# Reshaping a minibinder against a DUF1493 protein

A tyrosine on a long loop lies at the centre of the modelled binding site on the DUF1493 domain-containing protein from Hymenobacter sp. CRA2. Around it are nonpolar side chains, acidic residues and exposed backbone, which an 82-residue helical minibinder approached mainly through its second helix. Every structure and outcome described here was computed, and none came from a binding experiment.

Target sequence: MLLAVETHFPSAPRISWSSFQLFVAAQTSCETTVLTTEASVEEDMGVTGMEAEDLVKDLAVRFGIDVSGFVYEDYFYPEPHLFLDYSRYRIKPLKLGDLYQAALTGRLV

Starting binder: SEAEEILARLEVLFAEAEELVEDDEDAQNQLRVKKIFLKRILRGANANGSIDIEKLRELLESAEEFVAEYRAERAEREAEQQ

A model of the two together, with the target as the first chain:
């Protein structure tokens, strides 16, 4: 509980950033230097298509995240192939920090 | 090494491609997927200890064809507009 007039630093979050980061590194084989709160899951980490679905499912199981409202097609291209046409997709940004916040709150939308 | 040469070439090609397609959202999506493909190749190298040079060569050819296509389209538009 934080006092409105006098603030403490909050107690340690239920899930530390470093433990979240290590789990993501293990699932994706990303170098930890890529895994910042501002990293784009697709553009910086290169996680999209089936791998993105697997990552989100693995995070949901590991950290107890409700993903029932998450629309994958809004945030991820389908599986990348060099000869397919991706011109019609409109992809919203998703950052690793957003996934971390979802792990802390229990919900990804 | 060949991988280092290809990576350096891709950096140049992607920079030019970004400029060529600056106002073409559909082409920007195509370019973005190629960049994502590169990131996957690099992550695979981290996991395996070596880069998959065949995939890197395929990406290079795809990027070269992409840039060549949009150079030609720009040149044609500019010739028609002059």
């Amino acid at each position: 509980m934080l006092l409105a007039v006098e603030t403490h630093f909050p107690s340690a979050p239920r899930i530390s950033w470093s433990s979240f980061q290590l789990f993501v590194a293990a699932q994706t084989s990303c170098e930890t230097t890529v895994l910042t709160t501002e990293a784009s899951v697709e553009e910086d980490m290169g996680v999209t298509g089936m791998e993105a679905e697997d990552l989100v499912k693995d995070l949901a199981v590991r950290f107890g995240i409700d993903v029932s409202g998450f629309v994958y097609e809004d945030y991820f291209y389908p599986e990348p192939h060099l000869f397919l046409d991706y011109s019609r997709y409109r992809i919203k940004p998703l950052k690793l920090g957003d996934l971390y916040q979802a792990a802390l709150t229990g919900r990804l939308v | 090494s060949e991988a280092e040469e290809i990576l350096a070439r891709l950096e140049v090609l992607f920079a030019e491609a970004e400029e060529l397609v600056e106002d073409d959202e559909d082409a920007q999506n195509q370019l973005r997927v190629k960049k994502i493909f590169l990131k996957r190749i690099l992550r695979g190298a981290n996991a395996n200890g070596s880069i998959d040079i065949e995939k890197l060569r395929e990406l290079l050819e795809s990027a070269e064809e992409f840039v060549a296509e949009y150079r030609a389209e720009r040149a044609e538009r500019e010739a028609e507009q002059q």

In the starting model, binder N29, R32, V33 and I36 surrounded that tyrosine, target Y77. Further along helix 2, binder R40 and R43 paired with target E79 and E51. Each round applied replacements to the current lead, the best design up to that point, and was judged against it.

## Round 1: R40N/N46K/L59M

R40N/N46K/L59M left predicted affinity about the same and was not kept. Binder N40 gave up the salt bridge to target E79 but hydrogen-bonded to E51 and the G46 backbone. Binder K46 exchanged a backbone bond at target S29 for a salt bridge with E31, while M59 in helix 3 settled against target L82. Gains and losses may have cancelled.

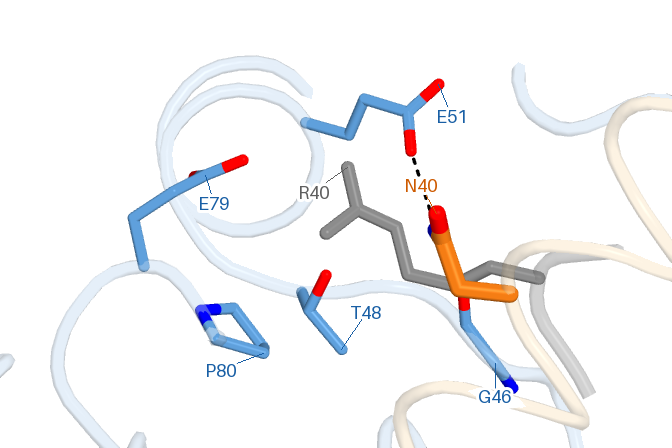
R40N, with the old side chain in gray, the new one in orange, and target G46, T48, E51, E79 and P80 in blue. Only one of the repeated predictions is pictured each time, with dashes for its possible hydrogen bonds; the text goes by what most predictions agree on, which may be fewer bonds.

## Round 2: N29M/Q30M/R40V

N29M/Q30M/R40V underperformed in silico. Binder N29 had hydrogen-bonded to target Y77, and both N29 and Q30 to the loop backbone beyond it. The methionines merely rested against target Y77 and D85, and binder V40 could not pair with target E79. Losing these polar links probably mattered, though no single replacement could be blamed.

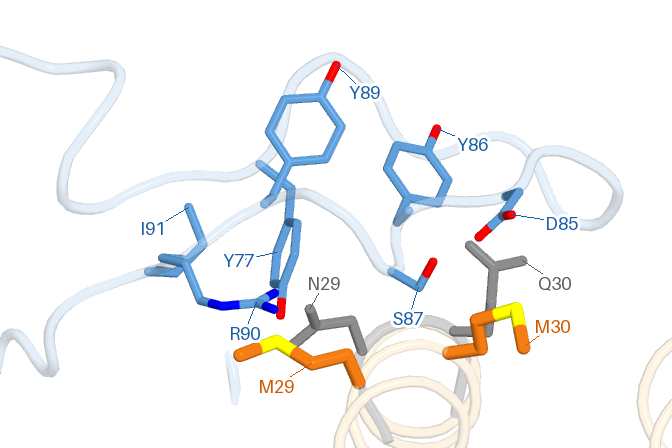
N29M and Q30M beside target Y77, D85, Y86, S87 and Y89.

## Round 3: E25W/F37V

Predicted affinity held steady with E25W/F37V, so the starting design remained the current lead. In the binder loop, W25 lay against target R90 without the former salt bridge. Binder V37 still reached target P80 and L82, suggesting that this patch did not require an aromatic ring.

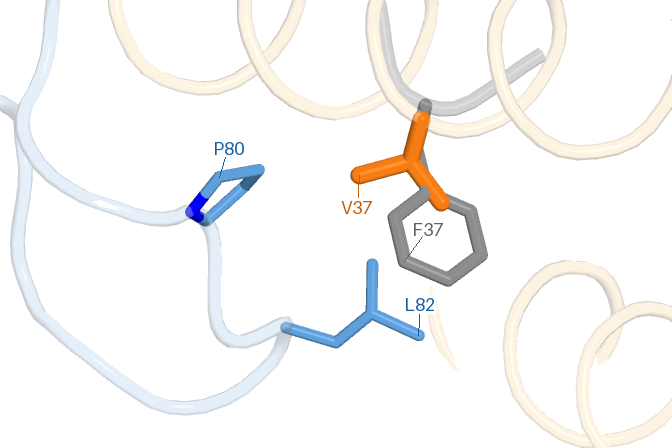
F37V with target P80 and L82.

## Round 4: D26T/Q30R/A47V

D26T/Q30R/A47V was predicted to weaken binding. Binder T26 stayed beside target S87 but lacked the charge to pair with R90. Binder R30 lost glutamine's bonds to the target backbone at L84, Y86 and S87 and found no lasting partner, perhaps being too long for that niche. Binder position 47 had only grazed the target to begin with.

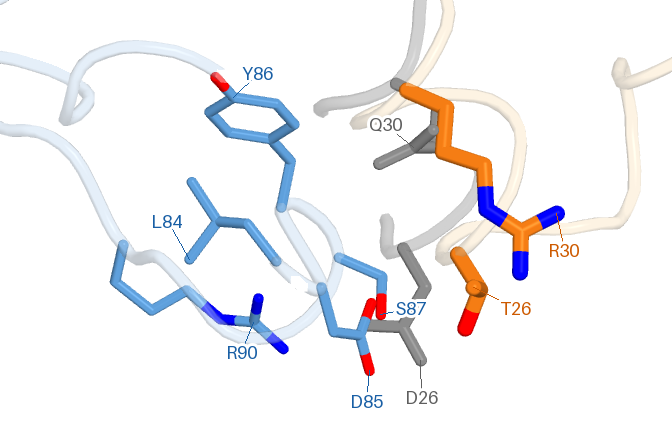
Q30R and D26T near target L84, D85, Y86, S87 and R90.

## Round 5: E25A/R32K/K39H

With E25A/R32K/K39H, predicted affinity was lower. Binder K32 preserved the salt bridge to target E43 but lost the hydrogen bond and packing with Y77, which arginine's broad, flat tip may be better shaped to supply. Binder A25 also forfeited the salt bridge to target R90. New contacts from binder H39 to target E43 and D44 evidently did not compensate.

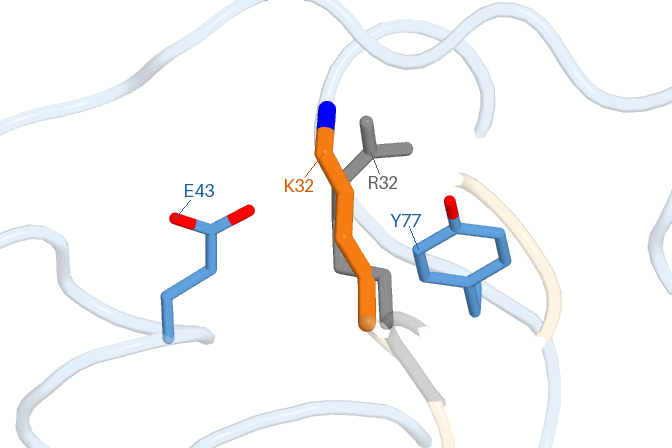
R32K with target E43 and Y77.

## Round 6: D26L/R43Y

D26L/R43Y underperformed severely in silico. Binder R43 had bonded to the target backbone at T28, M45 and G46 while pairing with E51, and binder D26 had paired with target R90. The variant could not be placed reliably, so its contacts were unknown, but neither new side chain carried the charge those pairings needed.

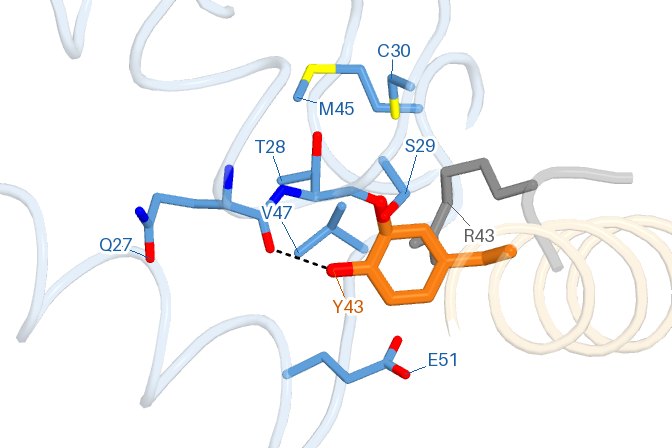
R43Y among target T28, S29, C30, M45 and E51.

## Round 7: Q30N/N46R

Q30N/N46R was predicted to strengthen binding and became the current lead. The shorter amide of binder N30 kept a backbone bond to target Y86 and added hydrogen bonds to D85 and S87. Binder R46 traded the bond to target S29 for a salt bridge with E31. Elsewhere, binder K34 and S62 gained bonds to the backbone of target L82. Either replacement, or both, could have supplied the benefit.

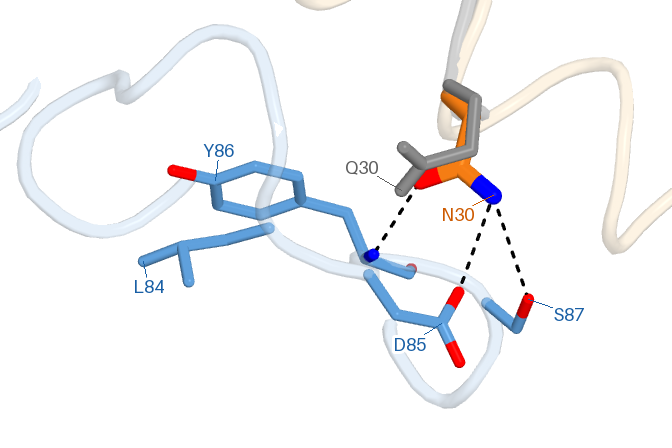
Q30N beside target L84, D85, Y86 and S87.

## Round 8: N29D/V33L/E61D

Predicted affinity was much lower after N29D/V33L/E61D. Binder D29 lost the hydrogen bonds to target Y77, S87 and Y89, and a negative charge may have been costly in that snug spot. The larger binder L33 kept target Y77 and Y86 but no longer met P80. Binder position 61, in helix 3, lost only a faint touch on target F83.

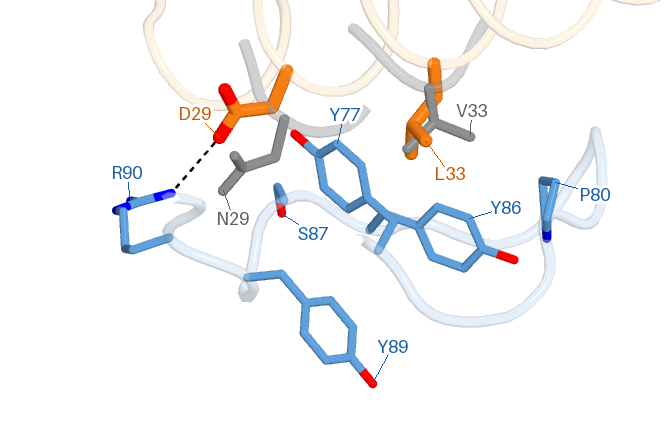
N29D and V33L with target Y77, P80, Y86, S87 and Y89.

## Round 9: F37N/R40L

F37N/R40L was predicted to weaken binding. Binder N37 stayed against target L82 and added a backbone bond to P80. Binder L40 leaned on target T48, giving up the salt bridge to E79. As in round 2, a nonpolar residue at binder position 40 seemed a poor match for its acidic surroundings, although it was never tested alone.

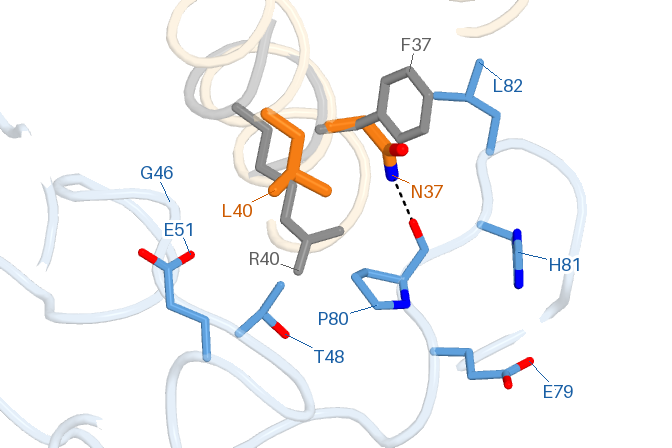
R40L and F37N near target T48, E51, E79, P80 and L82.

## Round 10: N30L/R43F

N30L/R43F fell far below the current lead in silico, and no trustworthy arrangement of the complex emerged. Neither new side chain could reproduce the hydrogen bonds from binder N30 to target D85, Y86 and S87, or from binder R43 to the target backbone. An aromatic residue at position 43 had again accompanied a large loss, again alongside another replacement.

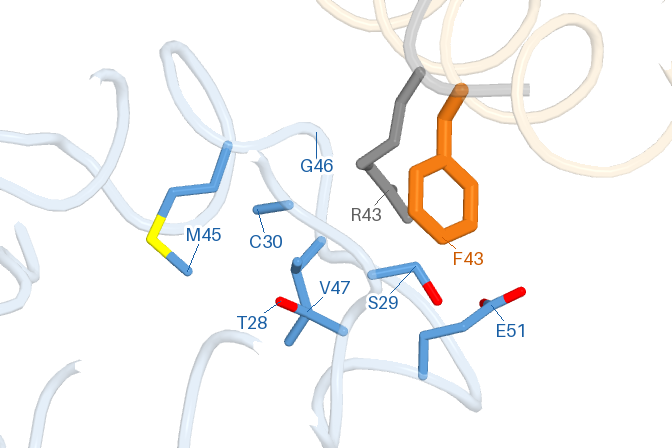
R43F among target T28, C30, M45, G46 and E51.

## Round 11: E22D/N29P/K39V

E22D/N29P/K39V outperformed the current lead in silico, and all three replacements were carried forward. Binder P29 nestled against target Y77, Y86 and S87 without asparagine's hydrogen bonds. Proline is often tolerated at the start of a helix, and its compact ring may have suited the tyrosines.

Binder V39 touched target G46 as lysine had, and binder D22 stayed off the interface. Binder R40 also gained a backbone bond to target G46 and a salt bridge with E51. The credit could not be divided among the replacements.

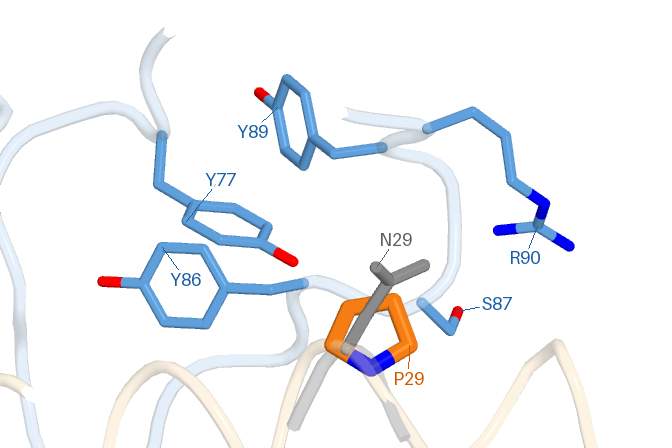
N29P with target Y77, Y86, S87, Y89 and R90.

## Round 12: L10A/K34L/E80A

L10A/K34L/E80A lowered predicted affinity. Binder L34 could not donate lysine's hydrogen bond to the backbone of target L82, and binder R40 lost its links to target G46, T48 and E51. Binder positions 10 and 80 had no lasting target contact, though trimming L10 in helix 1 might have loosened the binder's own fold.

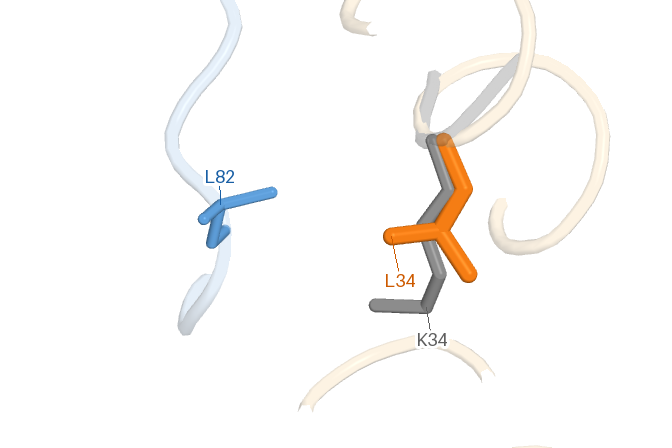
K34L beside target L82.

## Round 13: K34L/E58L

K34L/E58L underperformed in silico. The bond from binder position 34 to target L82 vanished again, as did the same links from binder R40. In helix 3, binder L58 only brushed target L82. Two losses sharing K34L pointed toward the lysine being useful, without proving it.

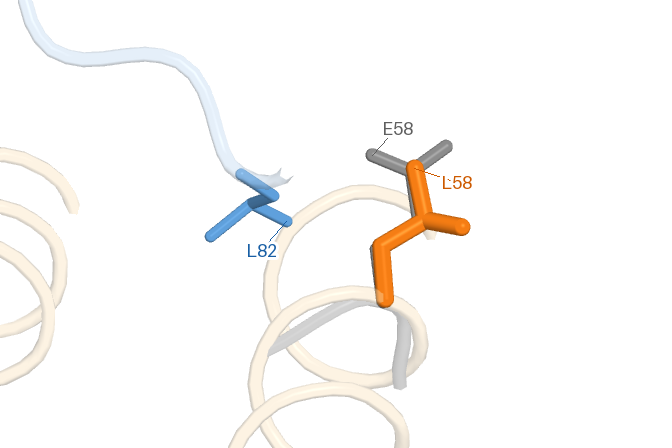
E58L beside target L82.

## Round 14: F37Q/E65Q

F37Q/E65Q made little difference to predicted affinity and was not adopted. Binder Q37 lay against target P80 and L82, while binder Q65 remained at the fringe of target F83. Binder R40 shed the same links as in rounds 12 and 13, so their loss alone seemed insufficient to explain those setbacks.

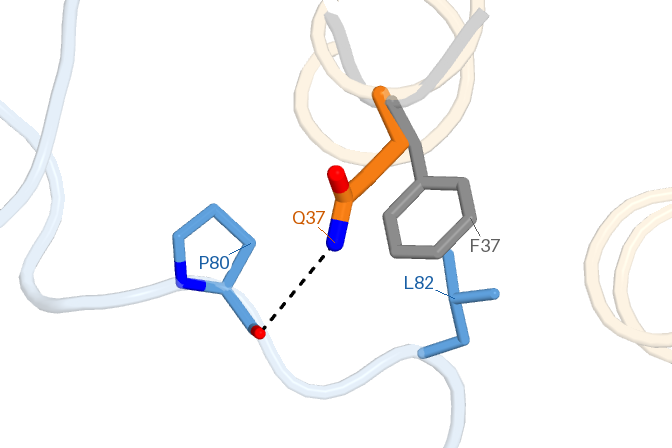
F37Q with target P80 and L82.

## Round 15: K34Q/F37Q/S62A

K34Q/F37Q/S62A was predicted to weaken binding sharply, leaving no dependable model of the interface. All three binder positions had held target L82, with K34 and S62 bonding to its backbone and F37 resting against it. Since F37Q had been tolerated in round 14, the likelier cause was replacing the hydrogen-bond donors, or disturbing all three positions together.

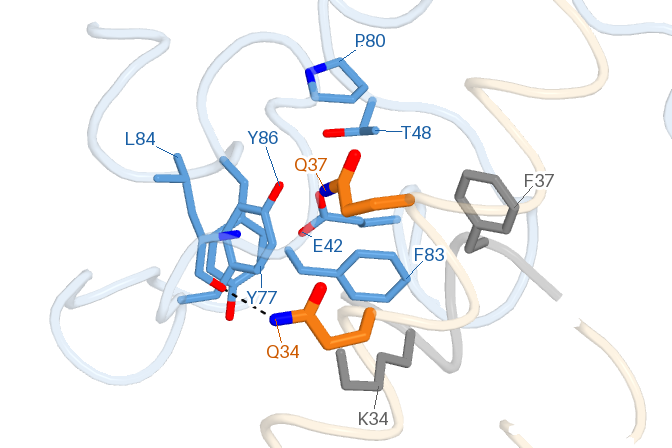
F37Q and K34Q with target Y77, P80, F83, L84 and Y86.

## Round 16: E25F/I36M/E58D

Predicted affinity dropped steeply with E25F/I36M/E58D. Binder M36 kept target E42 and G46 and reached T48 and P80, but left Y77. Binder R40 again lost its links to target G46, T48 and E51. Because binder positions 25 and 58 had been marginal contacts, the loss of isoleucine's branched fit against the tyrosine was a plausible explanation.

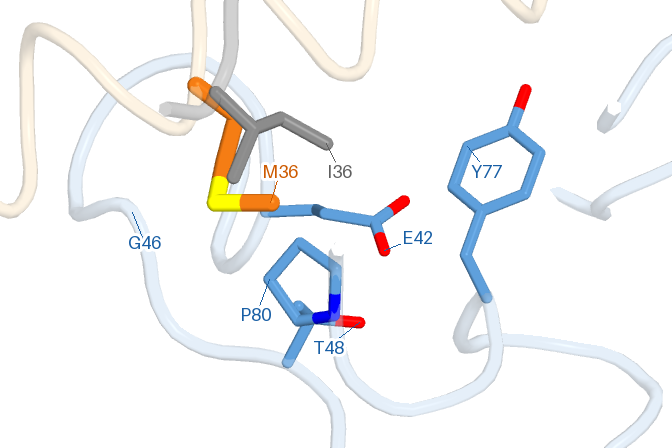
I36M among target E42, G46, T48, Y77 and P80.

## Round 17: D26Y/L59W

D26Y/L59W underperformed by a wide margin in silico. Binder Y26 touched target S87 in place of the salt bridge to R90. Binder W59 still met target L82, but binder S62 no longer sat closely against that leucine, hinting at crowding. These modest contact changes did not fully explain so large a loss.

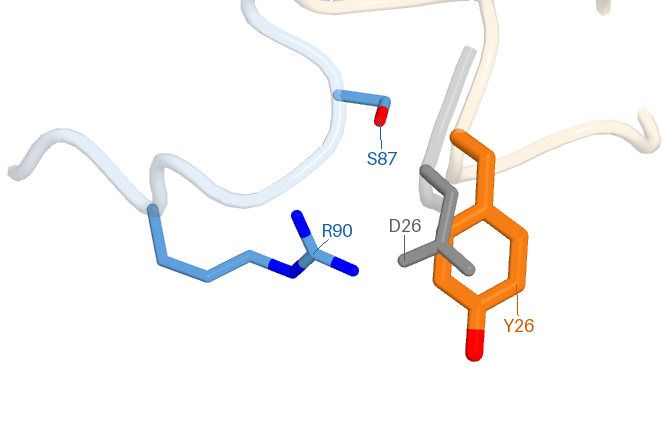
D26Y with target S87 and R90.

## The final design

The best design came from round 11 and carried E22D/N29P/Q30N/K39V/N46R. Its predicted affinity was far higher than that of the start, and its interface was modelled with confidence.

Final binder: SEAEEILARLEVLFAEAEELVDDDEDAQPNLRVKKIFLVRILRGARANGSIDIEKLRELLESAEEFVAEYRAERAEREAEQQ

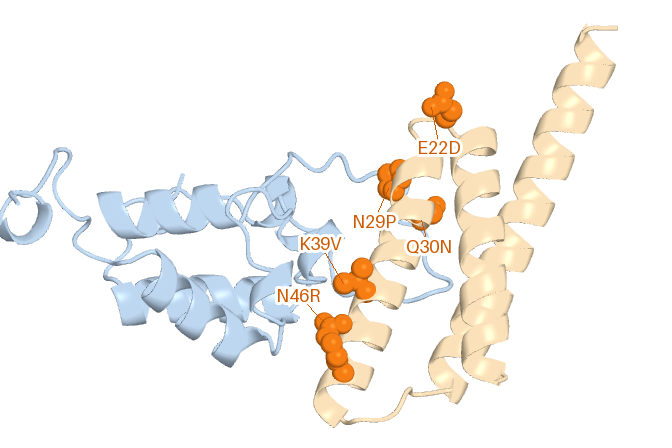
The final complex, with the target in pale blue, the binder in pale orange and the side chains changed from the start as orange spheres.

## What this target wants from a binder

At the centre, the predictions favored compact nonpolar side chains around target Y77, supplied by binder P29, V33 and I36. Beside them, they favored arginine at binder position 32, linking target Y77 and E43, and a short amide at binder position 30, bonding to target D85 and Y86.

Around that centre, the preferred designs matched charges: binder D26 with target R90, binder R40 with target E51 and E79, binder R43 with target E51, and binder R46 with target E31. They also offered hydrogen-bond donors to exposed target backbone, notably binder R43 at target T28 and M45, and binder K34 and S62 at target L82. Binder position 37 was more forgiving, accepting valine or glutamine in some combinations.

The predictions argued against removing the binder's acid at 26, placing aspartate or methionine at 29, or using nonpolar residues at 30, 34 or 40. Arginine at 30, lysine at 32, leucine at 33, methionine at 36, aromatics at 43 and tryptophan at 59 also accompanied losses. Because every round combined replacements, each of these preferences remains an inference.